Designing a minibinder against a CoA-binding domain-containing protein

The target is a CoA-binding domain-containing protein from Methanomicrobia.

Target sequence: MTELEQEKFWNYDNFVVITDKTKPAMKLTIKELGNRNKNINVVDLSDKPDPDTLKNISDIPDGMENAVIGTTKYNPADFINTLQDKGVKRVWVHWRTSTPELDEASRKSEMEFITDKCPMMYMGSPFSIHGLHRSIAKLTGKY

Starting binder: PSPYTREEIEAMAHRIMERVDRREEEFEEKGIPDSSPEAIRFHAEMFARMSAVLGEALRKAAQ

All structures here are computed, and every effect on binding is a prediction rather than a measurement.

Q: With the starting binder as the reference, what do E18S and M50Y do?

A: The design ranks far worse. On binder helix 1, Ser18 trades glutamate's packing against target Trp95 and Arg96 for a hydrogen bond to Arg96. On helix 2, Tyr50 keeps methionine's partners and hydrogen-bonds to target His133, but binder Met17 loses target Ile129, perhaps crowded by the ring.

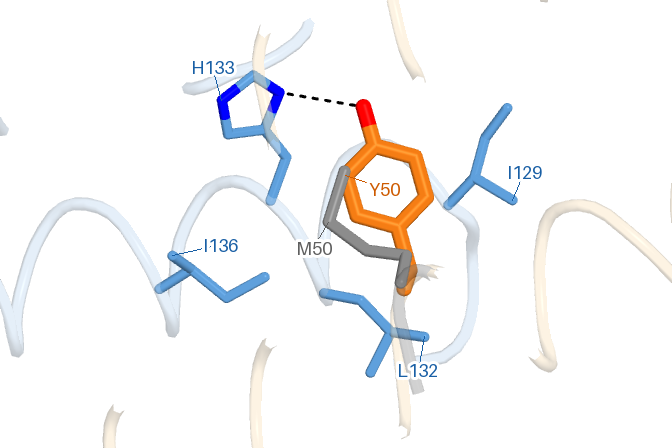
M50Y, with the old side chain gray, the new one orange, and target Ile129, Leu132, His133 and Ile136 blue. Only one of the repeated predictions is pictured each time, with dashes for its possible hydrogen bonds; a bond that most other predictions lack is treated as absent in the text.

Q: How do R6K and E10S fare?

A: They score above the starting binder, and this design becomes the reference. Lys6 rests against target Thr140 as arginine did. Ser10 gives up glutamate's hydrogen bond to target His133 and its packing with Ala137 and Lys142, only grazing Thr140 and Lys142. These contacts do not explain the gain.

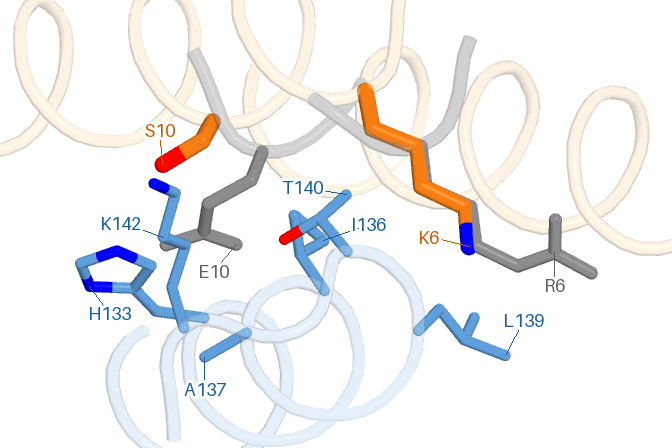
E10S and R6K near target His133, Ala137, Thr140 and Lys142.

Q: What follows from adding D21E and F47Y?

A: The ranking holds about level, and the reference stays. Binder Asp21 touches only target Pro24 in the reference, whereas the longer Glu21 adds salt bridges to Lys23 and Arg96 and a hydrogen bond to His94. Tyr47 keeps phenylalanine's contacts and hydrogen-bonds to the backbone of target Phe127, yet the extra bonds bring no net benefit.

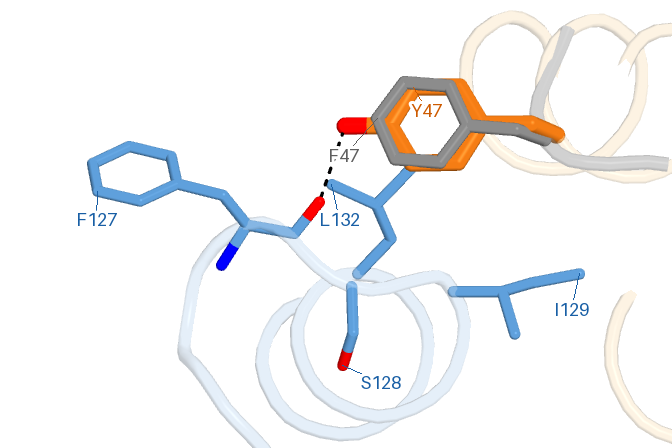
F47Y beside target Phe127, Ser128, Ile129 and Leu132.

Q: What about K6Q with F47W?

A: Predicted binding is essentially unchanged, so neither is kept. Gln6 stays on target Thr140 and hydrogen-bonds to the Leu139 backbone. Trp47 bonds to the backbone of target Phe127 and retains Ile129 and Leu132 while losing Ser128, suggesting that various aromatic rings fit here.

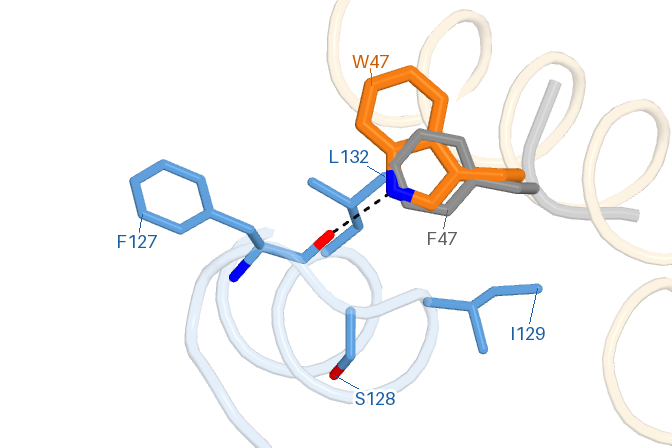
F47W with target Phe127, Ser128, Ile129 and Leu132.

Q: How does a design with M46I and M50Y compare?

A: It is predicted to bind more weakly. Ile46 settles against target Ile129, which methionine only brushed. Tyr50 hydrogen-bonds to target His133 but loses Ile136, and binder Met17 parts from target Ile129 and His133. The lost packing may outweigh the new bond.

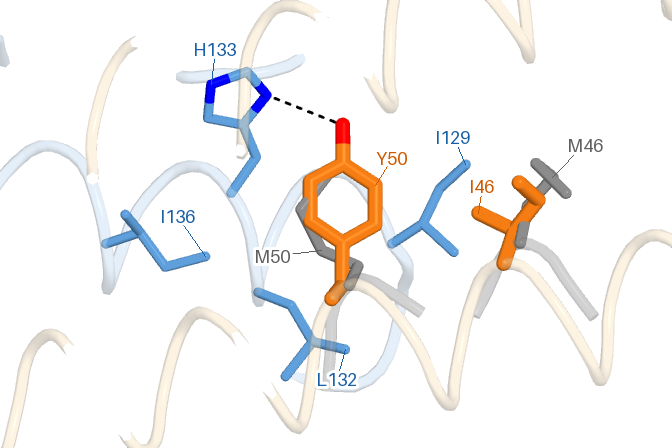
M50Y and M46I facing target Ile129, Leu132, His133 and Ile136.

Q: And M50Y paired with V53I?

A: This design scores below the reference. Ile53 meets target Ile136 just as valine did, and Tyr50 keeps methionine's contacts while bonding to target His133. Binder Met17 and Phe47 both lose target Ile129, however, so the rigid ring may be disturbing its neighbors.

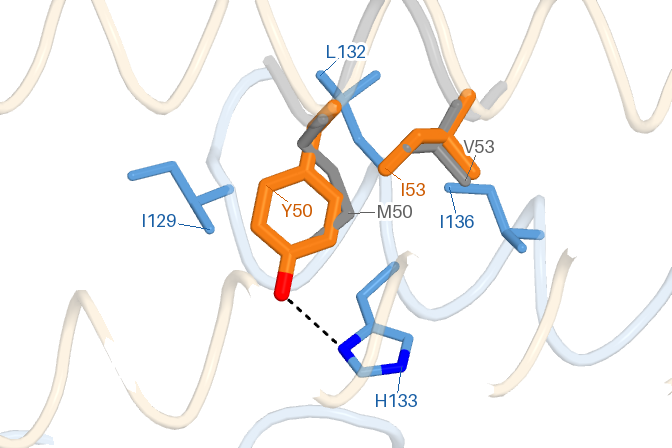
M50Y and V53I by target Ile129, Leu132, His133 and Ile136.

Q: What is the effect of K6R and E18D?

A: The design ranks about even with the reference, which stays. Either basic residue at binder position 6 lies against target Thr140. Asp18 keeps target Trp95 and forms a salt bridge with Arg96, so a shorter acid seems tolerated.

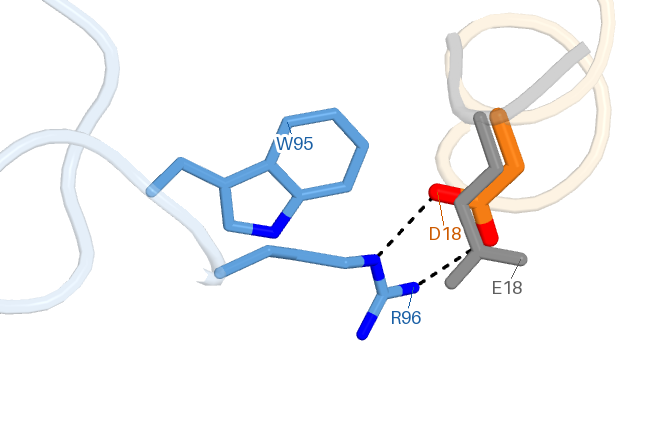
E18D next to target Trp95 and Arg96.

Q: Where do E28W and M50Y place a design?

A: Far below the reference. Binder Glu28 hardly reached the target, while Trp28 spreads across its Lys21, Thr22, Lys23, Pro24 and Lys27. Tyr50, though, retains only target Ile129, losing Leu132, His133 and Ile136. Contact with a largely polar patch apparently cannot replace that hydrophobic packing.

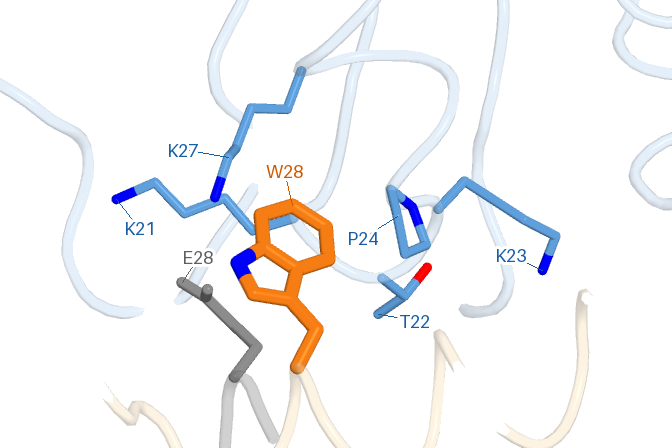
E28W among target Lys21, Thr22, Lys23, Pro24 and Lys27.

Q: What do M46Q and L54F do?

A: Together they are predicted to weaken binding. Gln46, like methionine, only skims target Ile129. Phe54 adds target Leu132 and Leu139 to leucine's Ser135 and Ile136. Elsewhere, binder Asp21 loses target Pro24 and binder Arg22 approaches target Arg96, where repulsion may contribute to the decline.

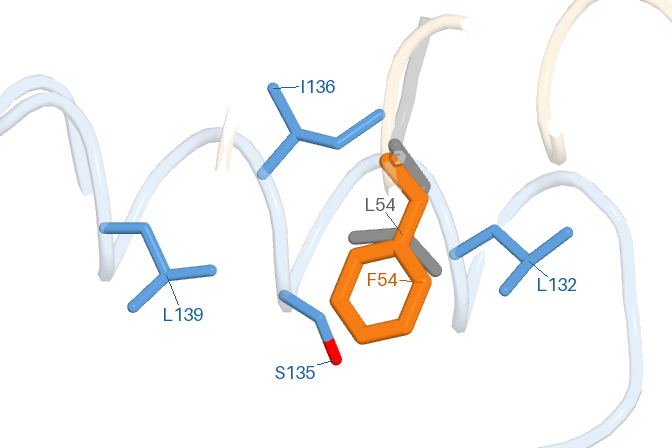
L54F against target Leu132, Ser135, Ile136 and Leu139.

Q: How does E24I with M46W rank?

A: It ranks much worse. Ile24 loses glutamate's contact with target Pro24 and scarcely reaches Leu28, while Trp46 engages target Ile129 no better than methionine. Binder Met17 and Glu18 lose target Trp95 and Arg96, respectively, which suggests that helix 1 shifts.

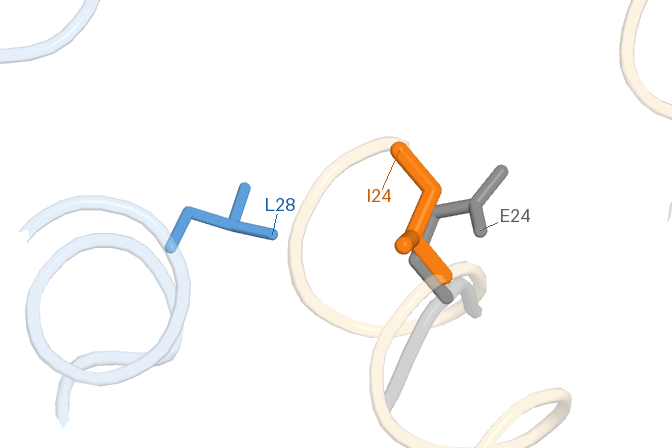
E24I near target Leu28, with the old binder laid onto the new pose.

Q: What happens with A13W and M50Y?

A: The design scores far below the reference. Binder Ala13 and Met50 both sat against target His133 and Ile136, and there may be no room there for two large rings. The new binder cannot be placed reliably, so its contacts are uncertain.

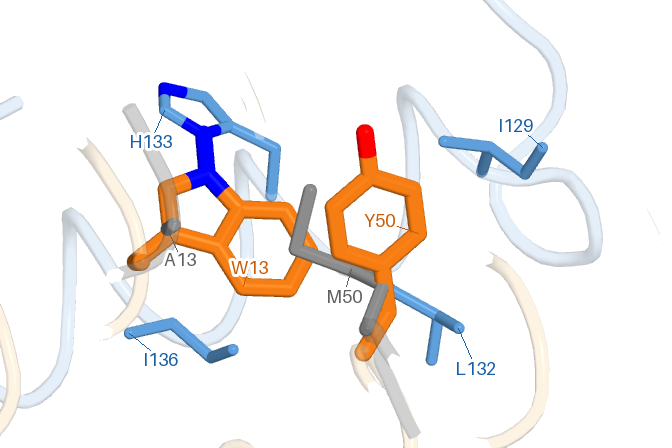
M50Y and A13W with target Ile129, Leu132, His133 and Ile136.

Q: What comes of I16W and E18Y?

A: Predicted binding is much weaker. Ile16 grazed target Ile129, and Trp16 finds no lasting partner. Tyr18 keeps target Arg96 but loses Trp95, and it lacks glutamate's complementary charge. Binder Ala13 also loses target His133, so several changes may share the cost.

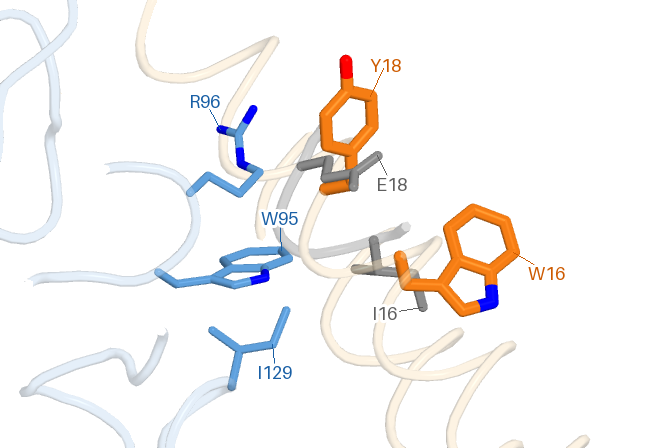
E18Y and I16W alongside target Trp95, Arg96 and Ile129.

Q: How do M50I and L58E compare with the reference?

A: They rank worse. The shorter, branched Ile50 keeps target Ile129, Leu132 and Ile136 but misses His133, as binder Ala13 now does too. Glu58 largely gives up leucine's contact with target Leu139, a nonpolar partner that probably suits a charge poorly.

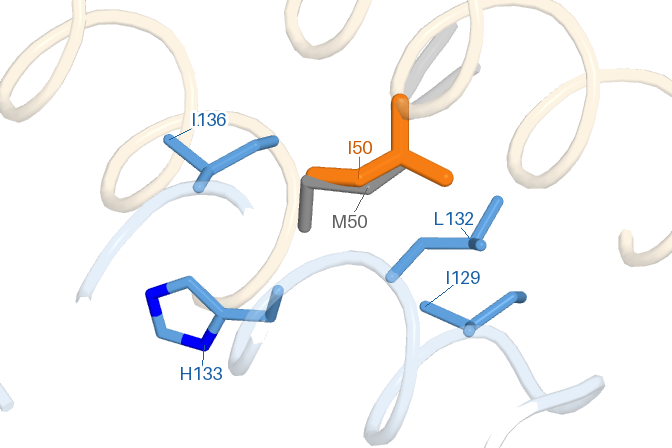
M50I amid target Ile129, Leu132, His133 and Ile136.

Q: What if the edits are A13I and E25D?

A: The design is predicted to bind far more weakly. Ile13 keeps alanine's partners, target His133 and Ile136, but binder Met17 and Met50 lose His133 and binder Phe47 loses target Ile129. The added bulk may wedge the surfaces apart. Asp25 also loosens glutamate's contact with target Thr22.

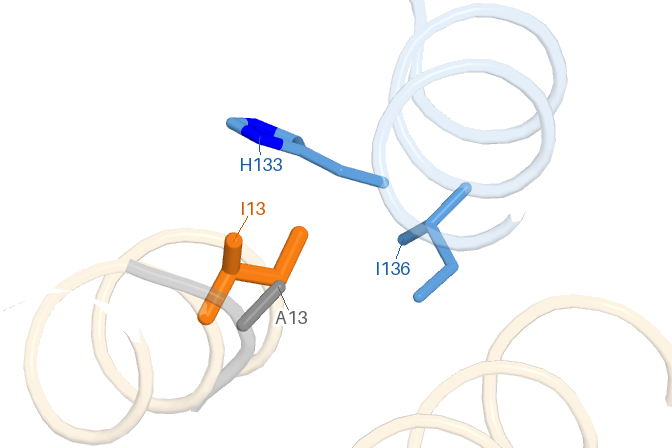
A13I facing target His133 and Ile136.

Q: How does the pair H14A and D21M fare?

A: It scores far below the reference. Ala14 loses histidine's contact with target Trp95, while Met21 leaves target Pro24 for Trp95 and Cys118. Binder Met17 loses that tryptophan too, and binder Arg22 nears the like-charged target Arg96. Removing a ring and an acid plausibly suits this aromatic, basic patch poorly.

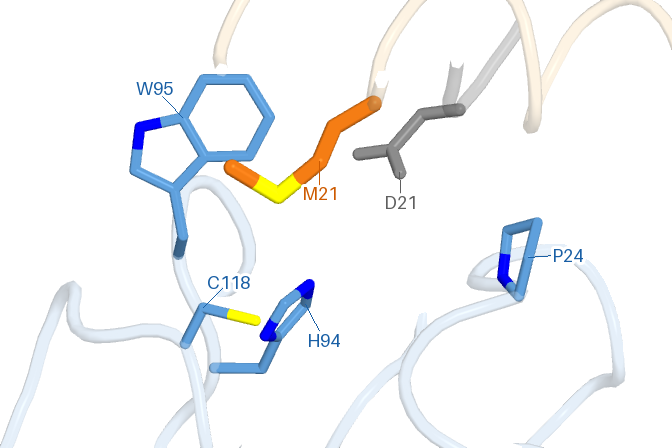
D21M with target Pro24, His94, Trp95 and Cys118.

Q: What do E18N and E25K change?

A: Predicted binding stays about the same, and neither edit is kept. Asn18 retains target Trp95 and hydrogen-bonds to Arg96, so a charge seems optional there. Lys25 drops glutamate's contact with target Thr22 at no evident cost.

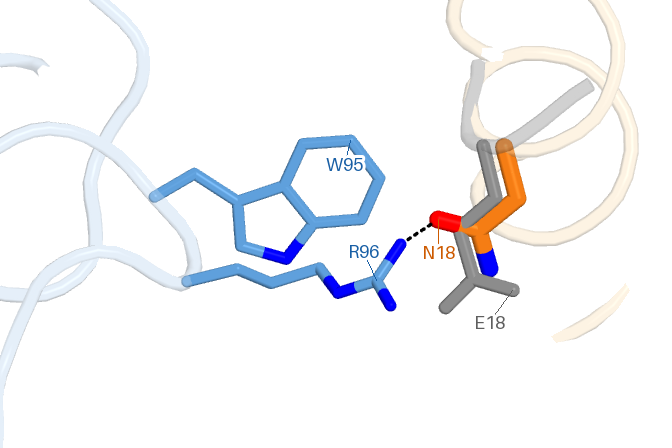
E18N beside target Trp95 and Arg96.

Q: How does the pair H14F and D21E fare?

A: This design is predicted to bind more tightly and becomes the reference. Phe14 keeps target Trp95 and adds His133. Glu21 holds target Pro24 while reaching salt bridges with Lys23 and Arg96 and a hydrogen bond with His94. D21E made the same contacts alongside F47Y without a gain, so Phe14 may matter, alone or in combination.

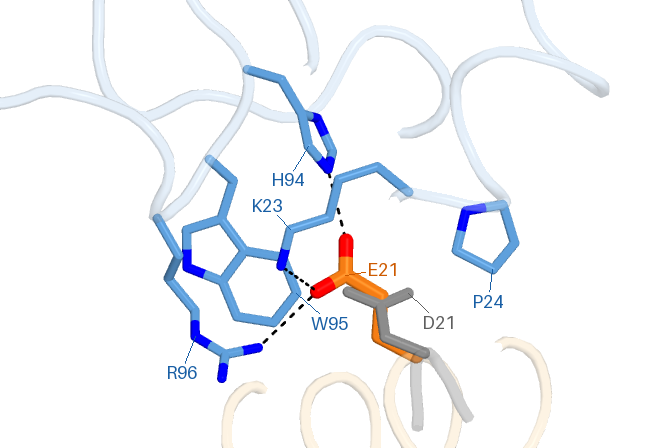
D21E among target Lys23, Pro24, His94, Trp95 and Arg96.

Q: What results from E7K and E21H?

A: The design ranks far worse than the new reference. Binder position 7 has no stable target contact either way. His21 lies against target Pro24, Ala25, Leu28 and Met120, forfeiting glutamate's salt bridges and hydrogen bond, which is the likelier cause. Binder Met17, Glu24 and Glu25 also lose contacts.

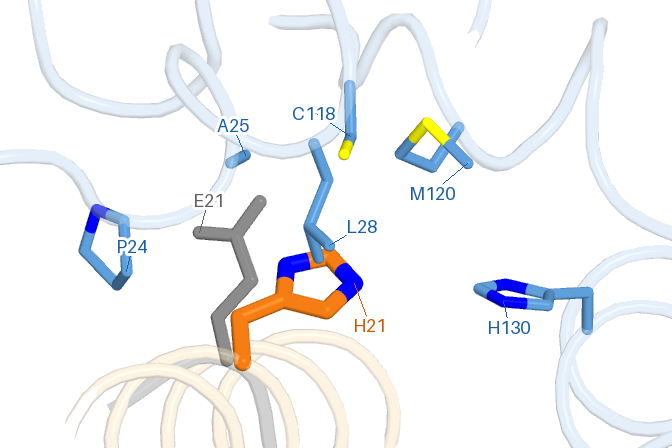
E21H near target Pro24, Ala25, Leu28 and Met120, with the old binder laid onto the new pose.

Q: What about Y4R with F14H?

A: They score below the reference. Position 4, in a binder loop, has no consistent target partner before or after. His14 meets target Trp95 and His133 as phenylalanine did, but binder Ala13 loses His133. The less polar ring may fit better, though an effect of Arg4 cannot be excluded.

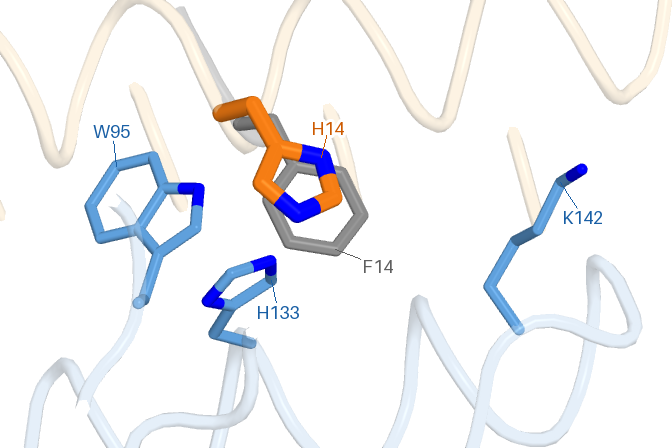
F14H by target Trp95, His133 and Lys142.

The best design overall carries R6K, E10S, H14F and D21E. It ranks far better than the starting binder, and its interface is predicted with confidence.

Final binder: PSPYTKEEISAMAFRIMERVERREEEFEEKGIPDSSPEAIRFHAEMFARMSAVLGEALRKAAQ

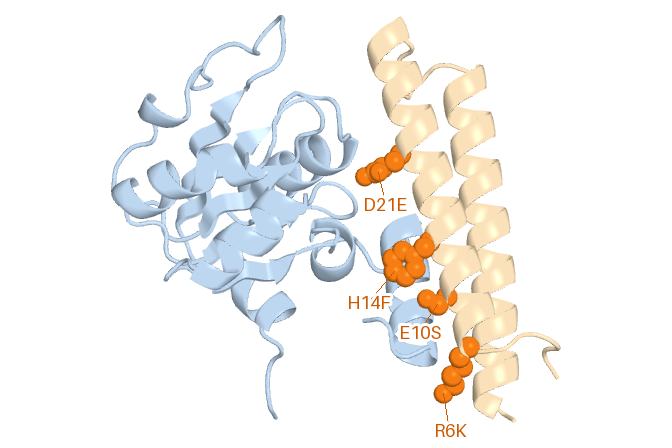
The whole final complex, with the target pale blue, the binder pale orange, and side chains that differ from the start as orange spheres.

The predictions favor a nonpolar binder face over target Ile129, Leu132, His133, Ile136 and Leu139. It combines a small Ala13, flexible Met17 and Met50, an aromatic ring at 47, and Val53, Leu54, Ala57 and Leu58. Toward target Trp95, Lys23 and Arg96, they favor phenylalanine at binder position 14 and glutamate at 21. Position 18 appears to accept glutamate, aspartate or asparagine, and position 6 lysine, arginine or glutamine.

The changes to avoid, judging from paired edits, are bulk at binder position 13, tyrosine or isoleucine at 50, alanine at 14, loss of the acid at 21, and glutamate at 58. Added rings and hydrogen bonds tend not to improve predicted binding when neighboring residues lose their packing.